The target was a SUKH-4 family immunity protein from Stenotrophomonas.

Target sequence: MPISQEEIDHSALLLEAQRVSDHLEPYPNNNMMFHSRLQRFEADDRMLAIFGQVLGGLFFVDLKDGSVGLLPIDCEVSLQYCNSDLRSFAAIHTAFMAAIRPALNSNEDIAESTLMELEASFRNCDATSMADENNFWPACLYELSEGFFPLSSKNVELHRSLGIDLNYPW

Starting binder: MKLTFEELKKKLEKIVEHEKYIALFYFKDDESLEKYIKNVIENVAKKHGFDLSEEEKEKLIEYLKELIKK

In silico complex, binder last:
Amino acid sequence: MPISQEEIDHSALLLEAQRVSDHLEPYPNNNMMFHSRLQRFEADDRMLAIFGQVLGGLFFVDLKDGSVGLLPIDCEVSLQYCNSDLRSFAAIHTAFMAAIRPALNSNEDIAESTLMELEASFRNCDATSMADENNFWPACLYELSEGFFPLSSKNVELHRSLGIDLNYPW
Amino acid sequence: MKLTFEELKKKLEKIVEHEKYIALFYFKDDESLEKYIKNVIENVAKKHGFDLSEEEKEKLIEYLKELIKK
């Protein structure tokens, strides 16, 4: 039986999502983790492939258009836009981790110049990702600029004191 | 650069709105939610060198808690 163009397009996205989940660095303590097995999920008009997670949410690729988003777990909060495609998600995530890695090792805030360079890099990589301040990546950068997300010693202490399960097994 | 209280409040609103799904998933009772919100307030205030009175801090906690539960 011939394979439809839609099935071919989904298969390509699933392979890309698996490659992304196999290669991206996890983020300790704040749980940007990537899954060894993809899970399909159908919500409303969307067919999603879940490839990773953050605290309280799941990273997905939309199999209809290739966009990447965040699906909140167990609440009535709307889906959050991340990226135009998996390639830009992987590139932006890689740049994000490279920028924060020194702060993870030193327990210091991210330098303002680093944040400005990161914002410009994200915008050049995926303008749509950066177009709405409520999207995932702009919000992450905003939190970093305000001293909250996630690397202050107080945030690390808070997570430990509340016993948040950093290995939640979706 | 010195912020006004209203400017600090707007910054906190944006963070809390983004973190709403984490807050609702992990902090089910008022005590834990208030500890989380207090942590957000203290980090942002410290970053900007803003001295909050205990009364101001308590008002912000209640305000942001209601915003999350909305």
């Amino acid at each position: 039986m011939p394979i439809s163009q839609e099935e071919i397009d989904h298969s390509a996205l699933l392979l890309e999502a698996q490659r992304v989940s196999d290669h991206l660095e996890p983020y300790p303590n704040n749980n940007m983790m990537f899954h060894s097995r993809l899970q399909r999920f159908e919500a409303d008009d969307r067919m999603l492939a879940i490839f990773g997670q953050v605290l309280g949410g799941l990273f997905f690729v939309d199999l209809k258009d290739g966009s990447v988003g965040l699906l909140p777990i167990d609440c009535e909060v709307s889906l959050q836009y991340c990226n135009s495609d998996l390639r830009s998600f992987a590139a932006i995530h890689t740049a994000f981790m490279a920028a924060i890695r020194p702060a993870l090792n030193s327990n210091e805030d991210i330098a303002e110049s680093t944040l400005m360079e990161l914002e410009a890099s994200f915008r050049n990589c995926d303008a749509t990702s950066m177009a709405d301040e409520n999207n995932f990546w702009p919000a992450c950068l905003y939190e970093l600029s305000e001293g909250f997300f996630p690397l202050s010693s107080k945030n690390v202490e808070l997570h430990r004191s509340l016993g948040i399960d950093l290995n939640y097994p979706w | 650069m010195k912020l006004t209280f209203e400017e600090l409040k707007k910054k906190l609103e944006k963070i809390v709105e983004h973190e709403k799904y984490i807050a609702l998933f992990y902090f089910k009772d008022d005590e834990s939610l208030e500890k989380y919100i207090k942590n957000v307030i203290e980090n942002v205030a410290k970053k900007h060198g803003f001295d909050l009175s205990e009364e101001e801090k308590e008002k912000l906690i209640e305000y942001l808690k209601e915003l999350i539960k909305k």

Every structure and binding outcome here was computed, and nothing was measured.

The first variant, K11T/I15M/Y21I/F25L, changed the binder's first helix. K11 had formed a salt bridge with target E146, I15 had rested on target Y142 and F148, and Y21 and F25 had flanked target G56. Carrying these substitutions, the binder was predicted to bind far worse than the starting design. No reliable pose emerged, perhaps because a charge pair and aromatic surface vanished together.

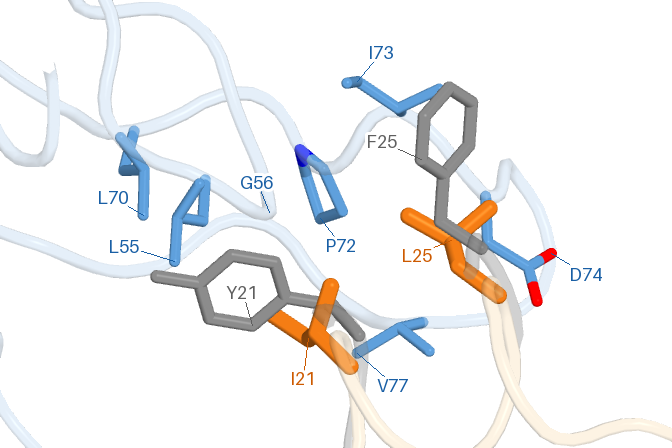
Y21I/F25L near target G56, P72 and I73, with old side chains gray, new ones orange and target residues blue. Only one of the repeated predictions is pictured each time, with dashes for its possible hydrogen bonds; the text goes by what most predictions agree on, which may be fewer bonds.

K14R/V40A/E42P/N43R mostly altered the second helix, where V40 and N43 had touched target F148 and E42 had no steady partner. K14 had paired with target E133. As a result, much predicted affinity was lost. The complex could not be placed confidently; proline may have disrupted the helix, and alanine offered F148 less cover.

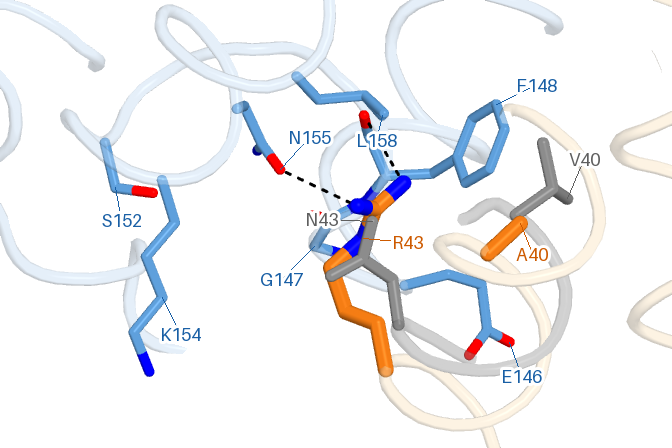
N43R/V40A near target F148, G147 and S152.

H18R/F25K/N43I/E62K replaced a hydrogen bond donor or acceptor for target Q80 (H18), a ring against target I73 (F25), a neighbor of target F148 (N43) and a third-helix residue outside the interface. This binder greatly underperformed the starting design in the prediction. Without a dependable pose, the cause stayed unclear.

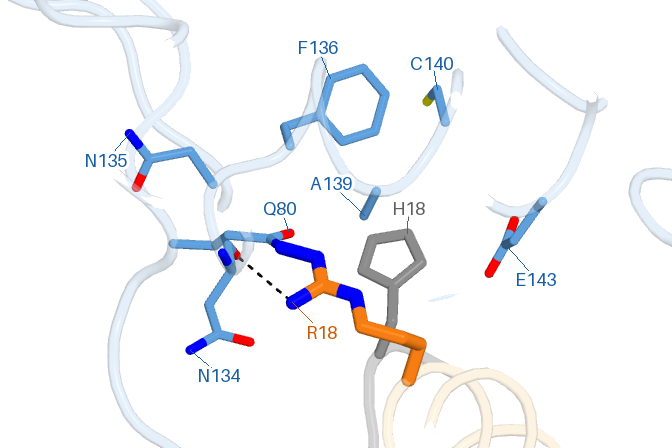
H18R near target Q80, A139 and E143.

Y21P/I22V/Y26H reworked the end of the first helix, where Y21 had spread across target V54, G56 and P72, and I22 and Y26 had touched target L55. This variant was predicted to bind more strongly and became the running best. P21 sat against G56 and P72, V22 stayed on L55, and H26 hydrogen-bonded to the L55 backbone. That bond may have helped anchor the target loop, though no substitution was tested alone.

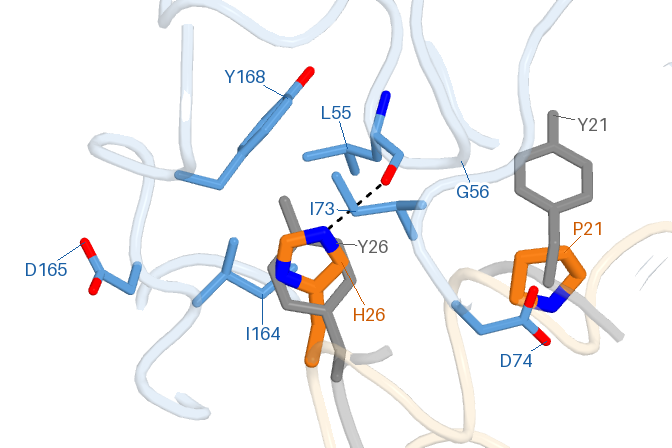
Y21P/Y26H near target L55, G56 and I164.

K11R/P21Y/F27N/N39V changed K11 and P21 along with F27, a loop residue against target H159, L162 and I164, and N39, which had hydrogen-bonded to target N155. Carrying them, the binder was modelled as binding far worse than the running best. R11 kept the salt bridge and Y21 regained most of its contacts, but N27 touched nothing steadily, and the hydrogen bonds from positions 26 and 39 disappeared. Those losses plausibly mattered most.

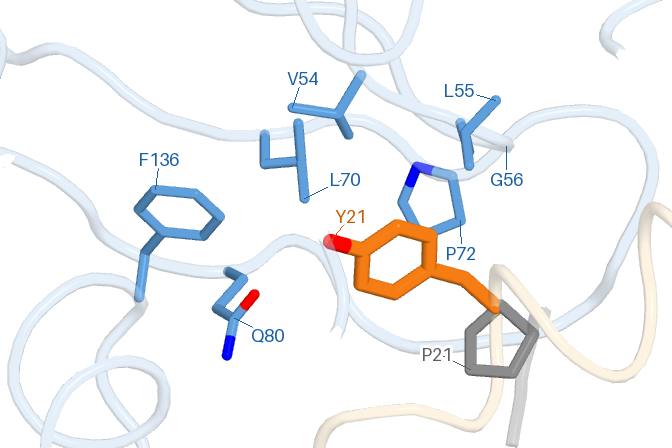
P21Y near target V54, G56, L70 and P72.

K14R/E19Q/H26Y altered the partner of target E133, a glutamate uncomfortably close to target E143, and the histidine bonded to target L55. Predicted affinity fell. R14 kept its salt bridge and Q19 hydrogen-bonded to E143, both reasonable chemistry. However, Y26 touched only target I164 in this model, so the missing backbone bond may have outweighed them.

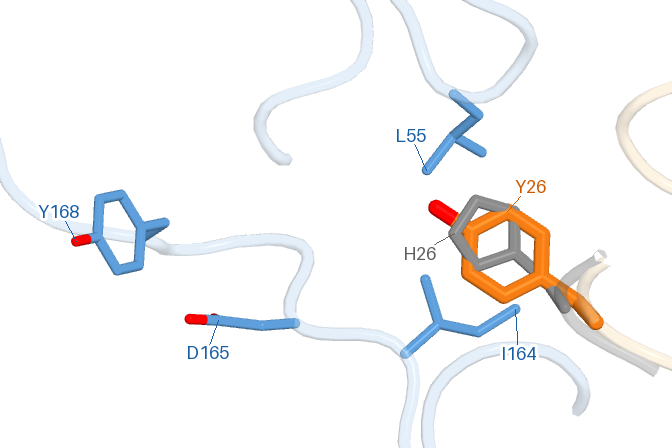
H26Y near target L55 and I164.

K11N/K14M/V22M/H26L replaced the lysines paired with target E146 and E133 and both residues on target L55. The binder was computed to fall far short of the running best. It had no trustworthy pose, probably because the new side chains could form neither the salt bridges nor the backbone bond.

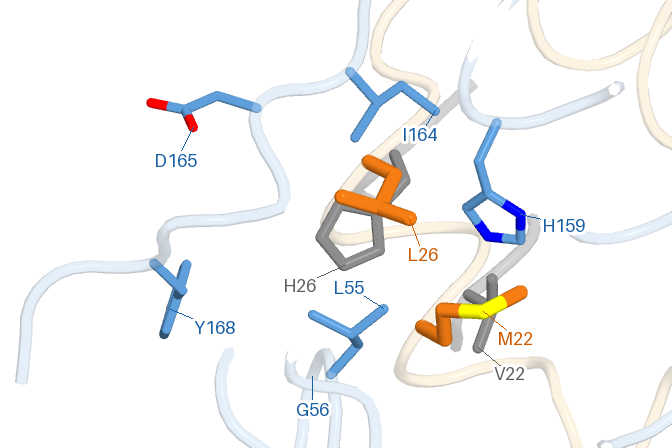
H26L/V22M near target L55, G56 and I164.

K14I/P21N/N39K/V40I changed the residues facing target E133, P72, N155 and F148, respectively. The prediction had this variant binding much less strongly. I14 still touched target Y142 but lost the salt bridge, N21 only grazed its loop, and K39 lost the N155 hydrogen bond. I40 stayed on F148, so the missing polar links and looser loop contact seemed likelier causes.

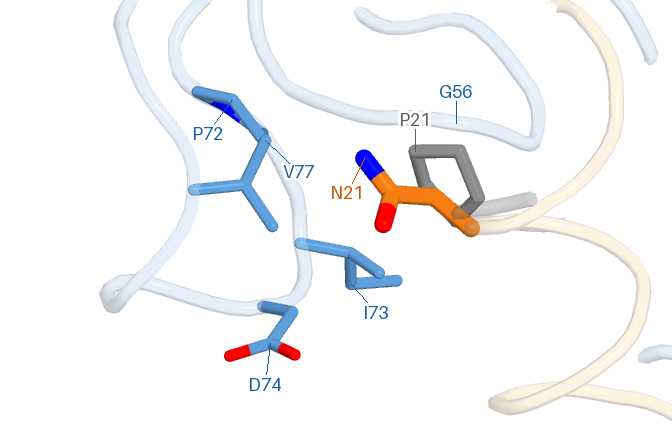
P21N near target G56, P72 and D74.

I15L/F27Q/V40I altered the two residues against target F148 and the ring against target L162. Carrying these, the binder was predicted to bind far worse. No convincing complex formed. Glutamine was probably a poor match for the greasy patch around L162, although the two conservative swaps could not be cleared.

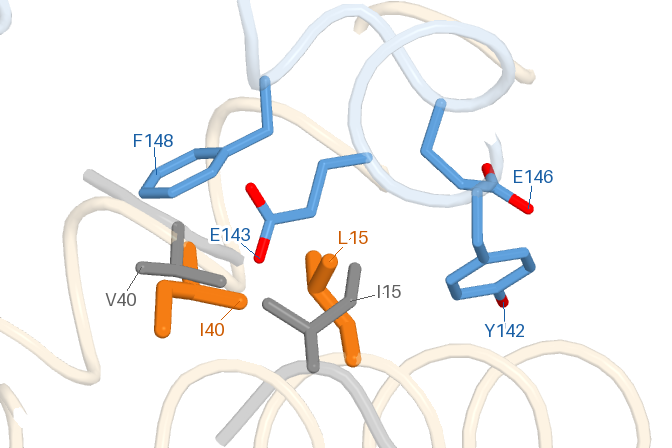
I15L/V40I near target Y142 and F148.

H18Q/F25H/H26Y/K35L changed H18 beside target A139 and E143, F25 on target I73, H26 at target L55, and second-helix K35 on target L162. Predicted affinity rose, making this the running best. Q18 hydrogen-bonded to E143 and the A139 backbone, H25 bonded to target D74, and L35 met target L158. This time Y26 kept the L55 backbone bond, suggesting that the interaction mattered more than which ring supplied it. The added polar links and leucine contact may all have contributed.

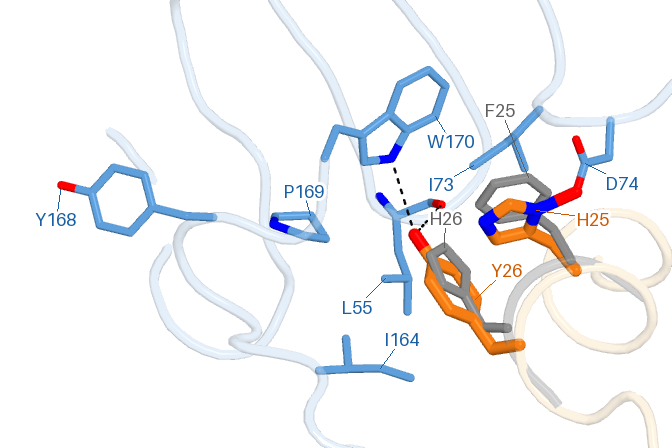
H26Y/F25H near target L55, I73, D74 and I164.

K14M/E19D/F27R replaced the lysine paired with target E133, the acid near target E143, and the ring on target L158 and L162. The binder badly underperformed the running best in the model. Its pose was unresolved, but it had given up a salt bridge, kept a like-charge pairing and put charge at a hydrophobic patch, any of which could have hurt.

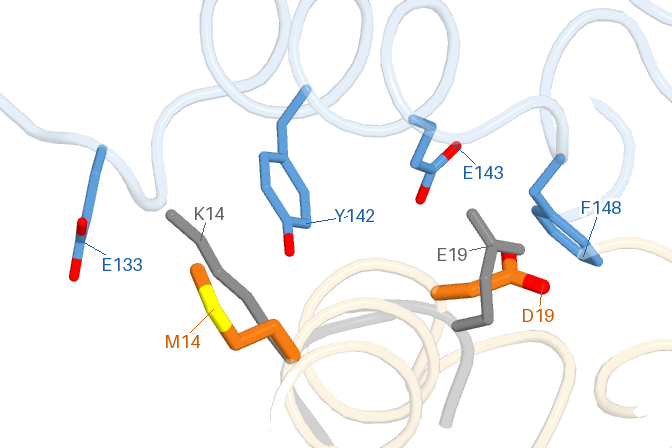
E19D/K14M near target E133, Y142 and E143.

E19H/P21S/H25R/Y36W changed E19 by target E143, P21 and H25 along target I73, and Y36 against target N155. This variant was expected to bind much less strongly. H19 bonded to E143, S21 bonded to target D74, and W36 reached target F148 and L158. Yet Q18 and Y26 lost their bonds to the target backbone, suggesting that the new contacts came at the expense of fit elsewhere.

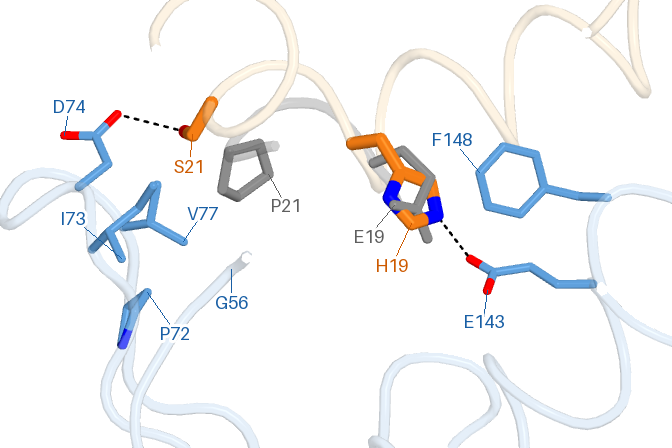
E19H/P21S near target E143, F148 and D74.

Q18N/Y36L/N39E/V44Y altered Q18 at target A139, Y36 and N39 at target N155, and V44, which had only brushed target E146. Carrying these, the binder was predicted to bind far worse. Y44 gained a hydrogen bond to E146 and L36 met target L158, but the shorter N18 no longer reached A139 and E39 lost the N155 bond. Binder P21 also left its loop contacts, so several small losses may have added up.

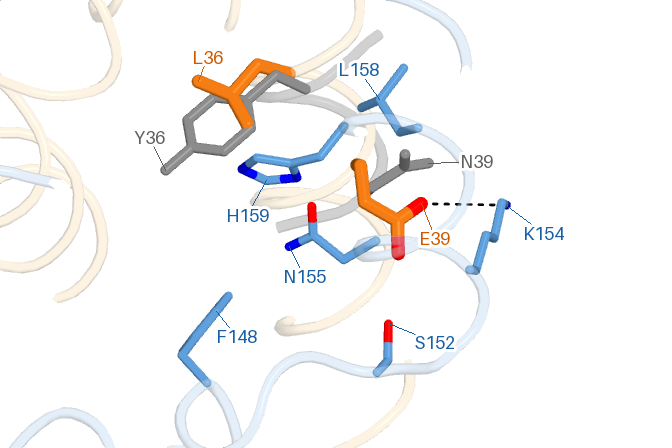
N39E/Y36L near target K154, N155 and L158.

K11H/H25Q/L35F/K47Q replaced the lysines paired with target E146 and D109, plus the residues on target D74 and L158. Computed affinity dropped sharply. No reliable pose was found, possibly because neither lysine replacement offered a dependable positive charge.

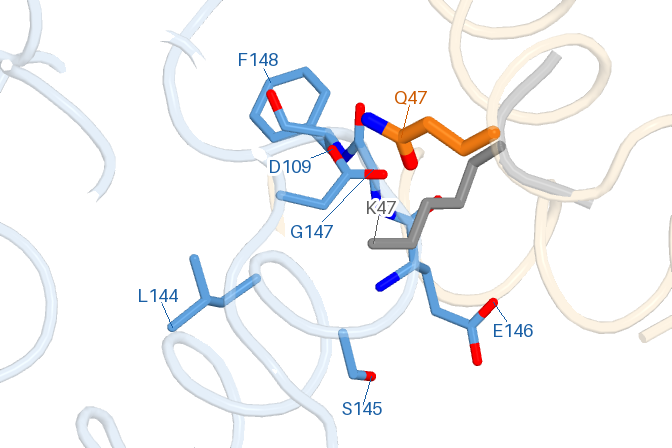
K47Q near target D109 and E146, with the variant laid onto the earlier design's pose.

K11Y/E19L/P21V put more hydrophobic side chains where the first helix had met target E146, E143 and I73. The binder fell far below the running best in the prediction. It adopted a different pose, with the new residues merely skimming target P169, Q53 and I73. Losing the K11 salt bridge may have helped dislodge it.

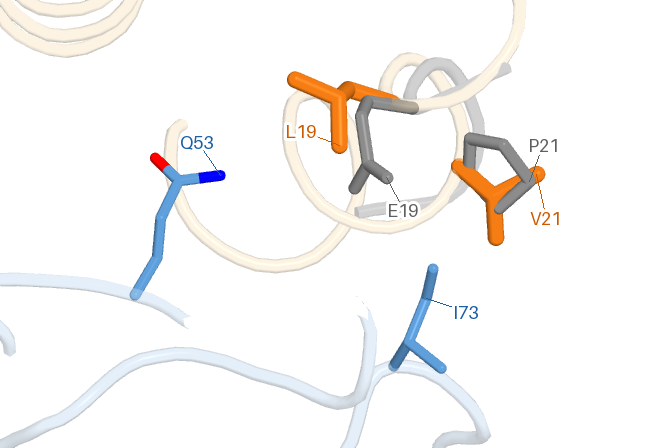
E19L/P21V near target Q53 and I73, with the old binder laid onto the new pose.

Y36W/E42I/K47E changed the second helix, where Y36 had touched target N155, and E42 and K47 had formed salt bridges with target K154 and D109. This variant was predicted to bind much less strongly. It lacked a credible pose; both charge pairs were removed, and E47 would probably have been repelled by target D109 and E146.

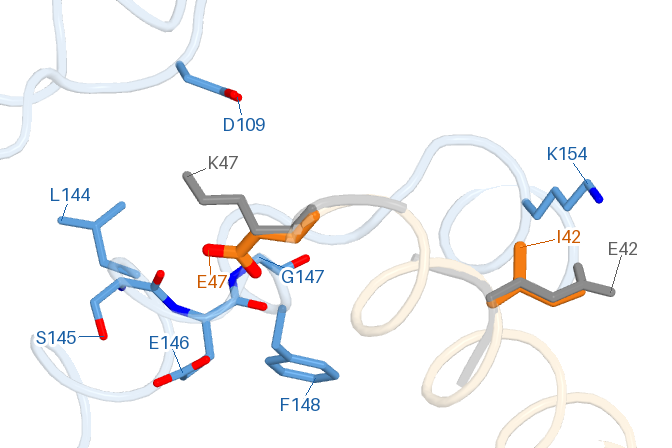
K47E/E42I near target D109, E146 and K154, with the variant laid onto the earlier design's pose.

K14R/E19Q/L24R/K70S revisited the residues facing target E133 and E143 and changed L24 and the terminal K70, neither of which had a steady partner. Carrying these, the binder was predicted to bind better and became the running best. R14 kept its salt bridge, Q19 traded likely repulsion for a hydrogen bond to E143, and R24 paired with target D74 as H25 let go of it. S70 made no steady contact. K14R/E19Q had also appeared in a weaker variant, so the benefit may have depended on R24 or on Y26 retaining its backbone bond.

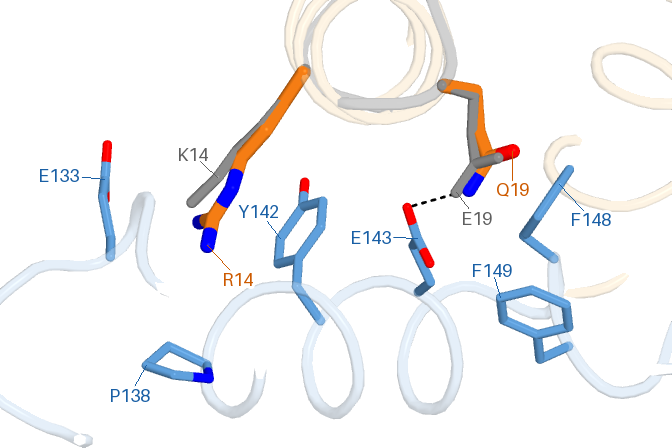
K14R/E19Q near target E133, Y142, E143 and F148.

That variant was the best overall, predicted to bind far better than the start, with a confidently modelled interface.

Final binder: MKLTFEELKKKLERIVEQQKPVARHYFKDDESLELYIKNVIENVAKKHGFDLSEEEKEKLIEYLKELIKS

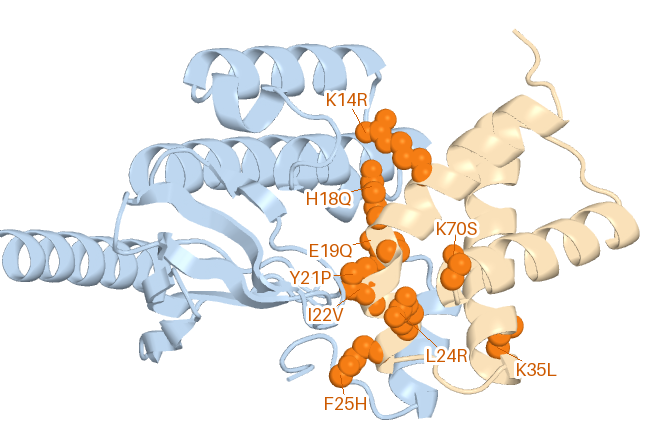
The final complex, with the target pale blue, the binder pale orange and side chains differing from the start as orange spheres.

The predictions favored positive binder residues at 11, 14, 24 and 47, facing target E146, E133, D74 and D109, and an acid at 42 facing target K154. They favored neutral hydrogen-bonding side chains at 18 and 19 around target E143, at 39 for target N155, and at 26, where a polar ring could reach the target L55 backbone. The preferred hydrophobic contacts were binder I15 and V40 on target F148, V22 on target L55, and F27 and L35 on the target's L158/L162 patch, with compact P21 and H25 along the loop from target I73 to V77.

Since substitutions always came in groups, these preferences remain inferences. The models argued against removing or reversing the salt bridges, putting polar residues at binder position 27, and adding new contacts at the cost of hydrogen bonds to the target backbone.